# Antibody substitutions against a bacterial nucleotidyl transferase domain protein

The target was a bacterial polymerase nucleotidyl transferase domain-containing protein.

Target sequence (residues cited without a prefix): MLYDVLQEKRDLILKIADDHGIYNVRVFGSVARHEDGPTSDLDLLVEFEKDRSLFDLVRFKQEIEDILGIKVDVVTENAIHWGMKEDVVNGAIQL

Starting Fv (heavy chain H: and light chain L:, each numbered sequentially): VH: EVQLVQSGAEVKKPGESLKISCKGSGYDVDRSNTGWVRQMPGKGLEWMGIIIPVLGEARYSPSFQGQVTISADKSITTAYLQWSSLKASDTAMYYCARREYDGGYRERELWGQGTLVTVSS VL: DIVMTQTPLSSPVTLGQPASISCRSSQSMNSLDSLLQLSWLQQRPGQPPRLLIYEVSTRASGVPDRFSGSGAGTDFTLKISRVEAEDVGVYYCMQRDYGQLTFGGGTKVEIK

Folding the sequences together gives this model.
């Protein structure tokens, strides 16, 4: 269900990401596995431009949360615990 | 110029229905949120709920779930707050508030002028 | 549910003197996400609320620099360095939680 909303609003989400200097937006976690329920978080794996700050990441997260009305976790590859990195990246779905 | 304009004051009797409106202009409606706030006479601000623009669905504060209906027109430029059966305790000032992002760099929060709803027999 | 508690409830202030308003959140706000979600509203008598401070310490457009915000964790403060007559009104702290808002109870600032 949430995956279908993300696909329907894909262009809007990517536009918001671009405004914050965020690209390569991927979905992981329960939504990527089609295991999401009504209370599931949305997990996003992203990259951001070299000259951007963590404030851009947080503002992007907050704008997506406002649009979808759910909790959103946004991470970068460098922020993923090394023991989980391969599984998260390999399981992520390009938005 | 970004504005939020609410419908005019209402004087109603208990049991009557009511729908008040909040029309916005001058902003990106796809990236803005419209919510409703109640202020009972002499009291503070109470969050009622919000319309989620992407979904066209409302999210309510627990205190207001099932008590009111929040909606928007298809263009999402006008938000609505409505009661199917008013009570005297619904007498209050009602504000709409719209949160939007200024091209992704700064957020803004705008408030409508308020709609006074008086419910008395 | 987040609960926002403001103190004092009323702050009578001599014109030209400072005022300080406190807001305590029931949940800790030590992360960047928390710091970006705390705002202050001003409601002058007979007027709608307006955004005064957002992201803890950033003044909204048109807000004089005598207003400043600070804080971390559970404790946040709004200061008015020199209260003017136009500053009379009620001040609310406000926090977002997934598009929902929570308001503090308000602090009335008035000239004594």
């Amino acid at each position: 269900m949430l995956y279908d909303v993300l696909q329907e609003k894909r262009d809007l989400i990517l536009k918001i990401a671009d405004d914050h200097g965020i690209y390569n937006v991927r979905v992981f976690g329960s939504v990527a596995r089609h295991e999401d329920g009504p209370t599931s978080d949305l997990d996003l794996l992203v990259e951001f431009e070299k000259d951007r700050s963590l404030f851009d990441l947080v503002r992007f997260k907050q704008e997506i949360e406002d649009i979808l009305g759910i909790k959103v976790d946004v991470v970068t590859e460098n922020a993923i615990h090394w023991g989980m990195k391969e599984d998260v990246v390999n399981g992520a779905i390009q938005l | 110029e970004v504005q939020l304009v609410q419908s005019g004051a209402e004087v109603k009797k208990p049991g009557e229905s009511l729908k008040i409106s909040c029309k916005g202009s001058g902003y990106d409606v796809d990236r803005s949120n419209t919510g409703w706030v109640r202020q009972m006479p002499g009291k503070g601000l109470e969050w009622m709920g919000i319309i989620i623009p992407v979904l066209g669905e409302a999210r309510y504060s627990p205190s207001f779930q099932g008590q009111v209906t929040i909606s928007a027109d298809k263009s999402i430029t006008t938000a609505y707050l409505q009661w199917s059966s008013l009570k005297a305790s619904d007498t209050a000032m009602y504000y709409c508030a719209r949160r939007e992002y200024d091209g992704g760099y700064r957020e803004r929060e705008l408030w409508g002028q308020g709609t006074l709803v008086t419910v008395s027999s | 549910d987040i609960v926002m508690t403001q103190t004092p409830l009323s702050s009578p202030v001599t014109l030209g003197q400072p005022a300080s308003i406190s807001c305590r959140s029931s949940q800790s706000m030590n992360s960047l996400d928390s710091l970006l979600q705390l705002s202050w509203l001003q409601q002058r008598p007979g007027q709608p609320p307006r955004l005064l401070i957002y992201e803890v310490s950033t003044r909204a457009s048109g807000v004089p620099d005598r207003f400043s915000g600070s804080g971390a964790g559970t404790d946040f403060t709004l200061k008015i360095s020199r209260v003017e007559a136009e500053d009379v009104g009620v001040y609310y702290c406000m926090q977002r939680d997934y598009g929902q808002l929570t308001f503090g109870g308000g602090t009335k600032v008035e000239i004594k």

All structures and outcomes here were predicted, and none came from a binding measurement.

## H:N33->E and L:G99->Y

The first mutant changed H:N33 in CDR-H1 and L:G99 in CDR-L3, both of which only grazed D66. It was expected to be a much weaker binder, so the starting design remained the baseline. The mutant could not be placed reliably on the target. Repulsion between glutamate and D66, or crowding by tyrosine, may have contributed, but neither substitution was tested alone.

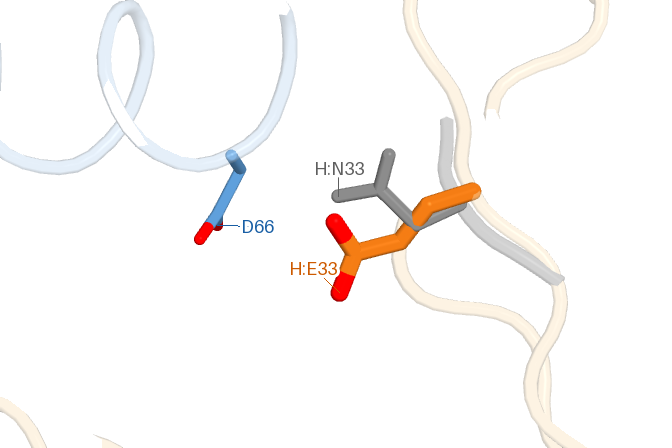
H:N33->E near D66, with the mutant laid onto the baseline pose; the old side chain is gray, the new one orange and target residues blue. Only one of the repeated predictions is pictured each time, with dashes for its possible hydrogen bonds; the text counts only contacts that most of the models share.

## L:L32->I

In CDR-L1, L:L32 rested on the hydrophobic helical residues L54, F55 and V58. Isoleucine left predicted binding about the same and was not kept. It reached the same residues, suggesting that this patch accepted either branching pattern in an aliphatic side chain.

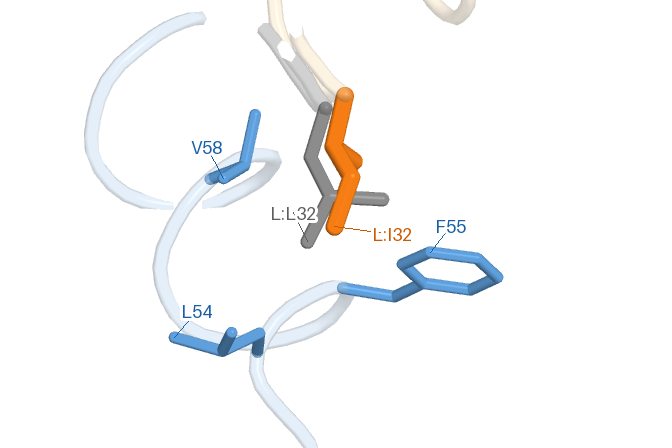
L:L32->I beside L54, F55 and V58.

## H:D30->E and L:Y98->R

H:D30 in CDR-H1 lay against L12, while L:Y98 in CDR-L3 covered E65, I70 and K71. With glutamate and arginine in their places, the mutant was expected to be a stronger binder and became the baseline. Both new residues kept their predecessors' partners. Arginine may have complemented the negative charge of E65, although this comparison could not divide the credit between the substitutions.

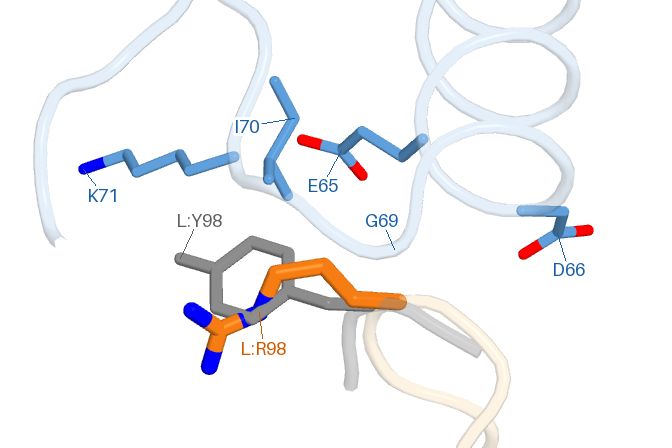
L:Y98->R with E65, D66, G69, I70 and K71.

## H:I52->P

H:I52 in CDR-H2 contacted L68 at the end of a target helix. The proline mutant was expected to bind about as well, and isoleucine stayed. Proline touched L68 and G69, H:P53 met I67, and H:V54 formed a backbone-to-backbone hydrogen bond with I67. These added contacts brought no evident benefit.

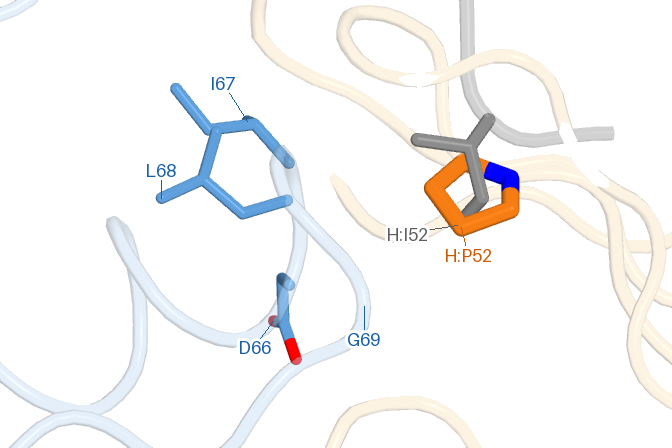
H:I52->P near D66, I67, L68 and G69.

## H:R31->I

H:R31 in CDR-H1 lay across L12 and I16 and formed salt bridges with D19 and E63, close to the like-charged K15. Replacing it with isoleucine made little predicted difference, and the baseline stood. Isoleucine merely brushed K9. Elsewhere, H:N33 gained a hydrogen bond to the I67 backbone, H:V54 reached V5 and H:Y101 reached I67. These gains, with relief from K15 repulsion, perhaps offset the lost salt bridges.

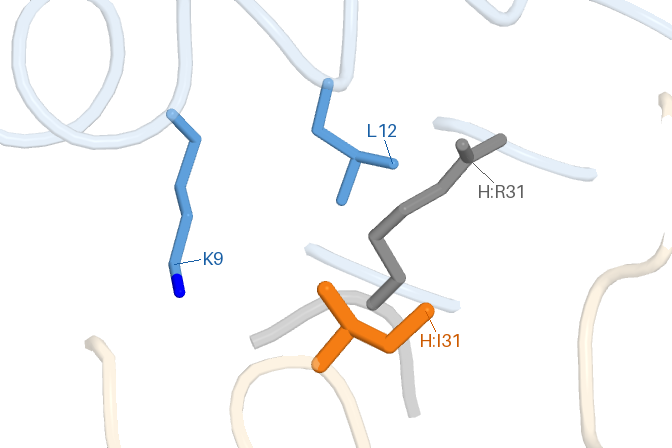
H:R31->I near K9 and L12, with the baseline laid onto the mutant pose.

## H:Y101->N

In CDR-H3, H:Y101 leaned on E63 and hydrogen-bonded to D66. Asparagine gave a binder of similar expected strength and was not adopted. It retained the E63 contact without the D66 bond, while H:Y105 gained a hydrogen bond to R52. The tyrosine's bond therefore seemed dispensable or replaceable.

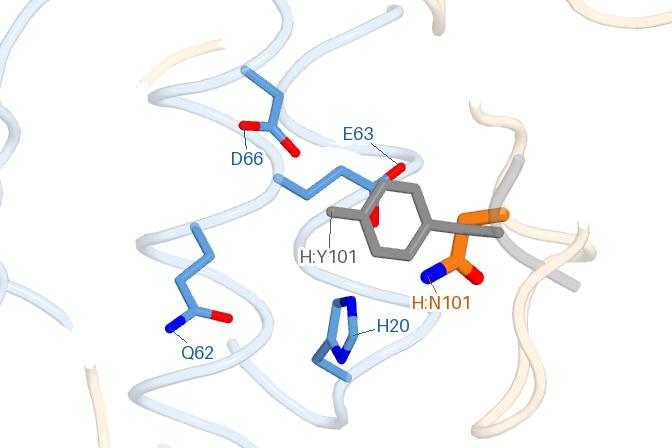
H:Y101->N with target residues H20, Q62, E63 and D66.

## L:Q37->R

L:Q37 in CDR-L1 sat against Q62. Arginine here was expected to make a stronger binder, and it entered the baseline. It preserved the Q62 contact and added a salt bridge to E65. Pairing a long, positive side chain with that glutamate probably outweighed the cost of approaching the positive K61.

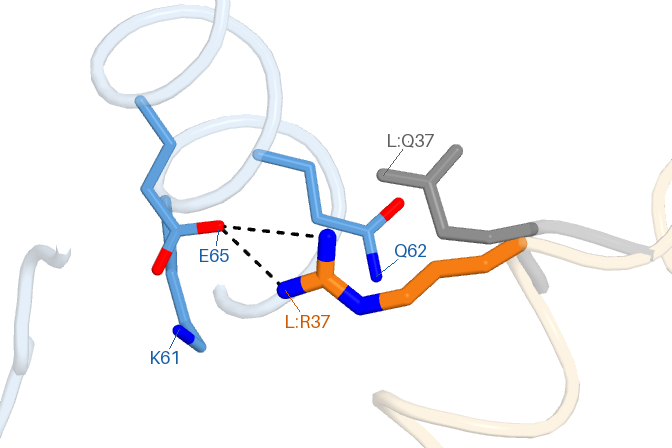
L:Q37->R beside K61, Q62 and E65.

## L:G99->T

In the new baseline, L:G99 made a backbone hydrogen bond with D66. The threonine mutant was expected to be a weaker binder and was dropped. Threonine touched G69 but lost the hydrogen bond, and neighboring L:R98 lost its own G69 contact. Glycine's small size and flexibility likely let this loop sit against the target in a way that larger residues hindered.

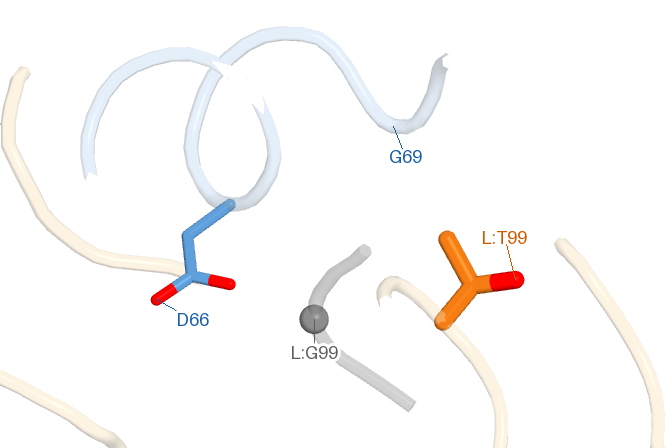
L:G99->T near D66 and G69.

## L:R98->E

L:R98 stretched over E65 and the loop residues G69, I70 and K71. Reversing its charge produced what was expected to be a weaker binder, so arginine stayed. Glutamate held no lasting target contact, plausibly because E65 repelled it. The L:G99 bond to D66 and the packing of L:D33 against K61 also disappeared. New contacts between H:I52 and G69 and between L:R37 and D66 apparently did not compensate.

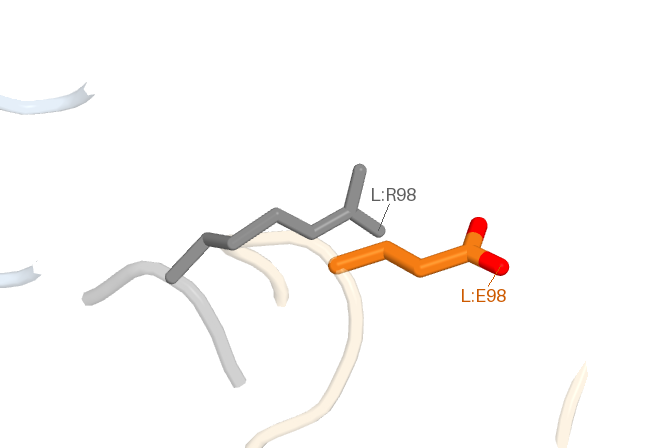
L:R98->E, with the baseline laid onto the mutant pose and no target residue close enough to draw.

## H:R106->Y

H:R106 in CDR-H3 had no persistent partner on the target. Predicted binding was essentially unchanged with tyrosine, which was not retained. The new ring also found no partner, consistent with a position outside the interface.

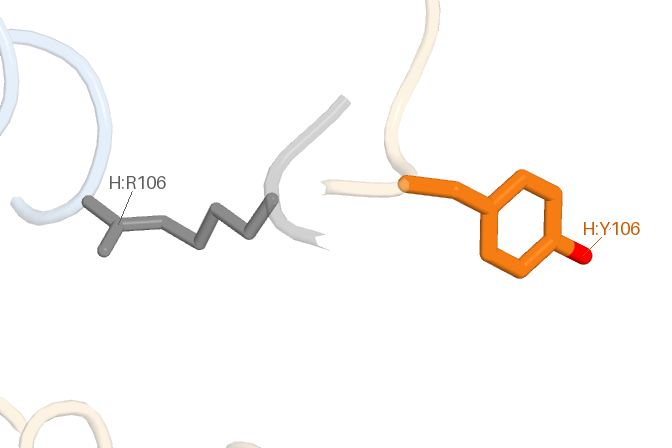
H:R106->Y, with the baseline laid onto the mutant pose and no target residue within drawing range.

## H:G103->R and L:L36->W

H:G103 in CDR-H3 lightly touched D19, and L:L36 in CDR-L1 nestled against F55 and V58. Together, arginine and tryptophan were expected to yield a weaker binder, and neither was carried forward. Arginine ended up near the like-charged K15. Tryptophan only skimmed V58, R59 and Q62, and L:D33 lost contact with V58. Charge repulsion, a poor fit of the large ring, or both could have been responsible.

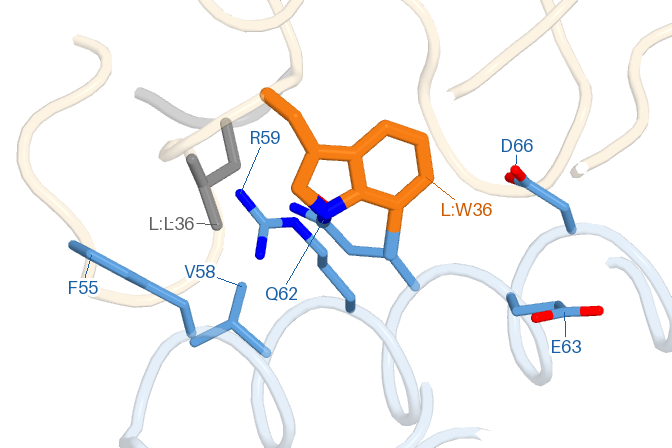
L:L36->W with F55, V58, R59, Q62, E63 and D66.

## L:R98->Y

This mutant restored the starting tyrosine at L:R98, whose arginine contacted E65, G69, I70 and K71. The reversion was expected to be a weaker binder and was set aside. Tyrosine kept E65, I70 and K71 but missed G69, while L:R96 gained a hydrogen bond to Q62. Because H:E30 remained, this isolated an advantage for arginine in the current baseline, probably from its reach and its positive charge near E65.

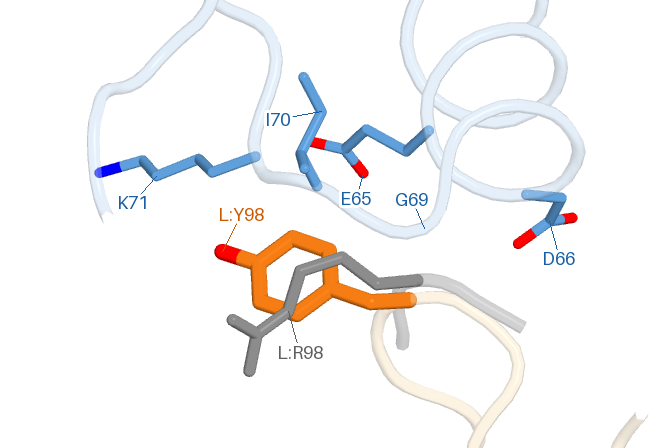
L:R98->Y beside E65, D66, G69, I70 and K71.

## L:L36->H

L:L36, in contact with F55 and V58, was changed on its own to histidine. A weaker binder was expected, and leucine remained. Histidine made no stable contact and L:D33 came away from V58, although L:R37 gained a salt bridge to D66. Taken with the tryptophan mutant, this suggested that the patch suited a compact aliphatic residue better than a polar or bulky ring.

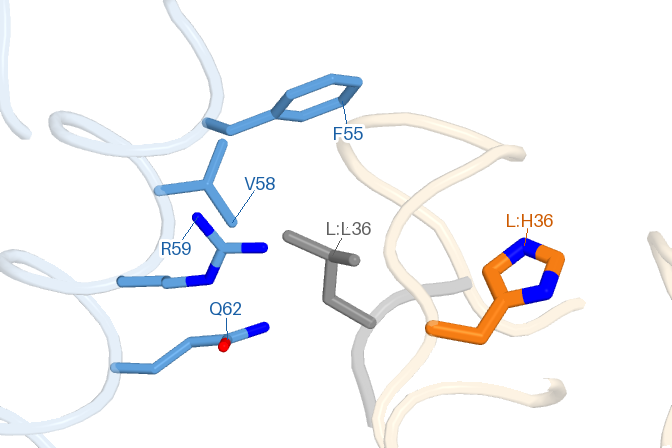
L:L36->H near F55, V58, R59 and Q62.

## H:P53->Y

H:P53 in CDR-H2 did not consistently touch the target. The tyrosine mutant was expected to be a stronger binder and became the baseline. Tyrosine had no consistent contact either, but H:N33 gained a hydrogen bond to the I67 backbone while H:Y101 lost its bond to D66. Removing proline may have let the loop settle differently; the contacts alone did not explain the gain.

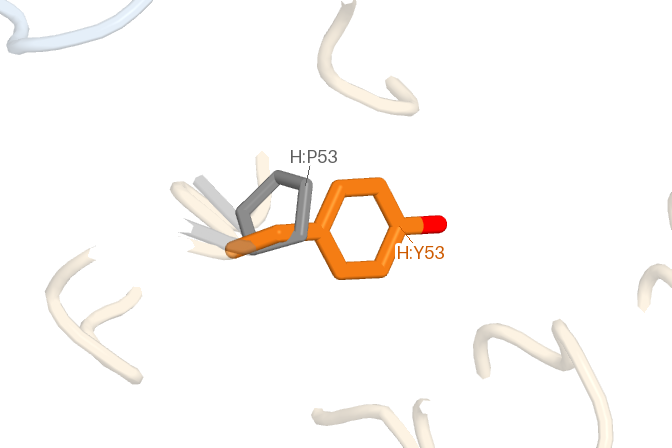
H:P53->Y, with no target residue near enough to be shown.

## H:Y101->S

H:Y101 now touched only E63. With serine, the design was expected to be neither a stronger nor a weaker binder, and tyrosine was kept. Serine scarcely reached E63. As with asparagine, the result implied that the aromatic ring contributed little.

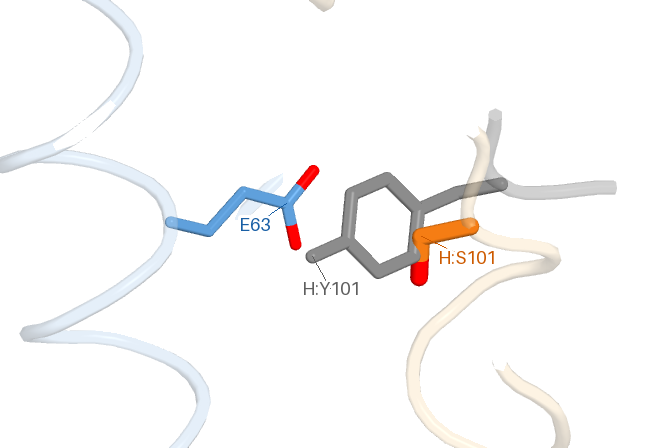
H:Y101->S beside E63.

## L:D33->R and L:R98->Q

L:D33 in CDR-L1 contacted V58 and K61 and made hydrogen bonds with Q62, including a backbone bond, despite lying near the acidic E65. L:R98 spanned E65, G69, I70 and K71. The double mutant was expected to be a far weaker binder and was rejected.

L:R33 lost the aspartate's packing and hydrogen bonds and put positive charge near K61. L:Q98 kept all of arginine's partners except G69, and the salt bridge from L:R37 to E65 vanished. Disruption of the polar network around K61, Q62 and E65 was a likely cause, though each substitution's share remained unknown.

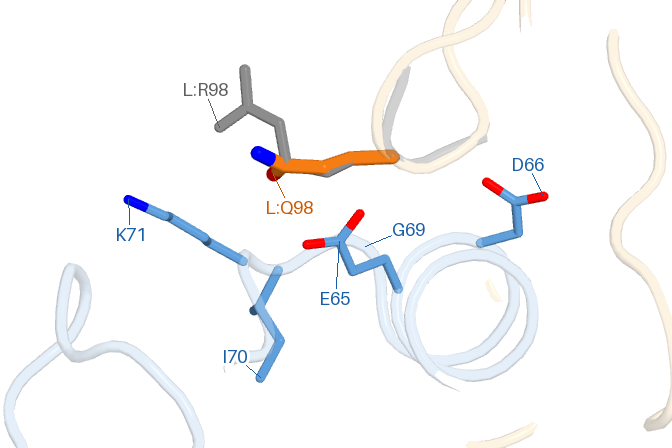
L:R98->Q with E65, D66, G69, I70 and K71.

## H:D30->E, H:P53->Y, L:Q37->R and L:Y98->R combined

The best design overall carried these four substitutions and was expected to be a much stronger binder than the start, with a confidently modelled interface.

Final sequence: VH: EVQLVQSGAEVKKPGESLKISCKGSGYDVERSNTGWVRQMPGKGLEWMGIIIYVLGEARYSPSFQGQVTISADKSITTAYLQWSSLKASDTAMYYCARREYDGGYRERELWGQGTLVTVSS VL: DIVMTQTPLSSPVTLGQPASISCRSSQSMNSLDSLLRLSWLQQRPGQPPRLLIYEVSTRASGVPDRFSGSGAGTDFTLKISRVEAEDVGVYYCMQRDRGQLTFGGGTKVEIK

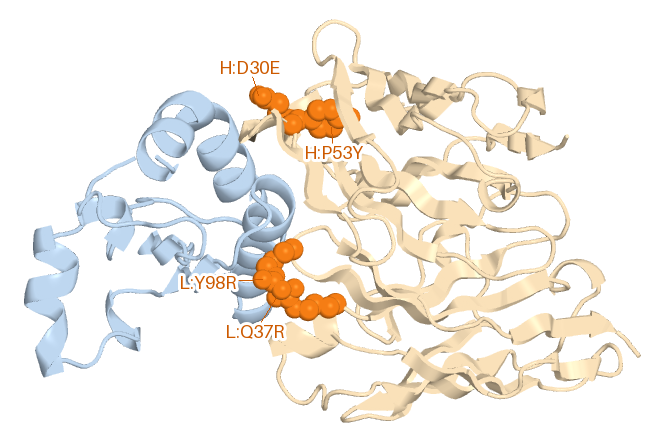
The final complex, with the target pale blue, the binder pale orange and side chains that differ from the start as orange spheres.

The predictions favored aliphatic residues against L54, F55 and V58: leucine or isoleucine at L:32 and leucine at L:36. Beside that patch, they favored arginines at L:37 and L:98 near E65, with glycine at L:99 preserving the backbone bond to D66. The best design also kept L:D33 against K61 and Q62, and salt bridges from L:E55 to R59 and from H:R99 to D66, whose binder residues were never varied.

On the heavy chain, H:I52, H:V54 and H:L55 provided hydrophobic cover for V5, I67 and L68, and H:N33 hydrogen-bonded to the backbone of D66 and I67. Tyrosine was favored over proline at H:53, apparently indirectly. H:E30 ended in a salt bridge with K9, but its contribution was never isolated. H:R31, H:I52, H:Y101 and H:R106 tolerated the replacements tried.

The predictions disfavored histidine at L:36, glutamate or tyrosine at L:98, and threonine at L:99. Evidence against H:N33->E, H:G103->R, L:D33->R, L:L36->W, L:R98->Q and L:G99->Y came only from paired substitutions.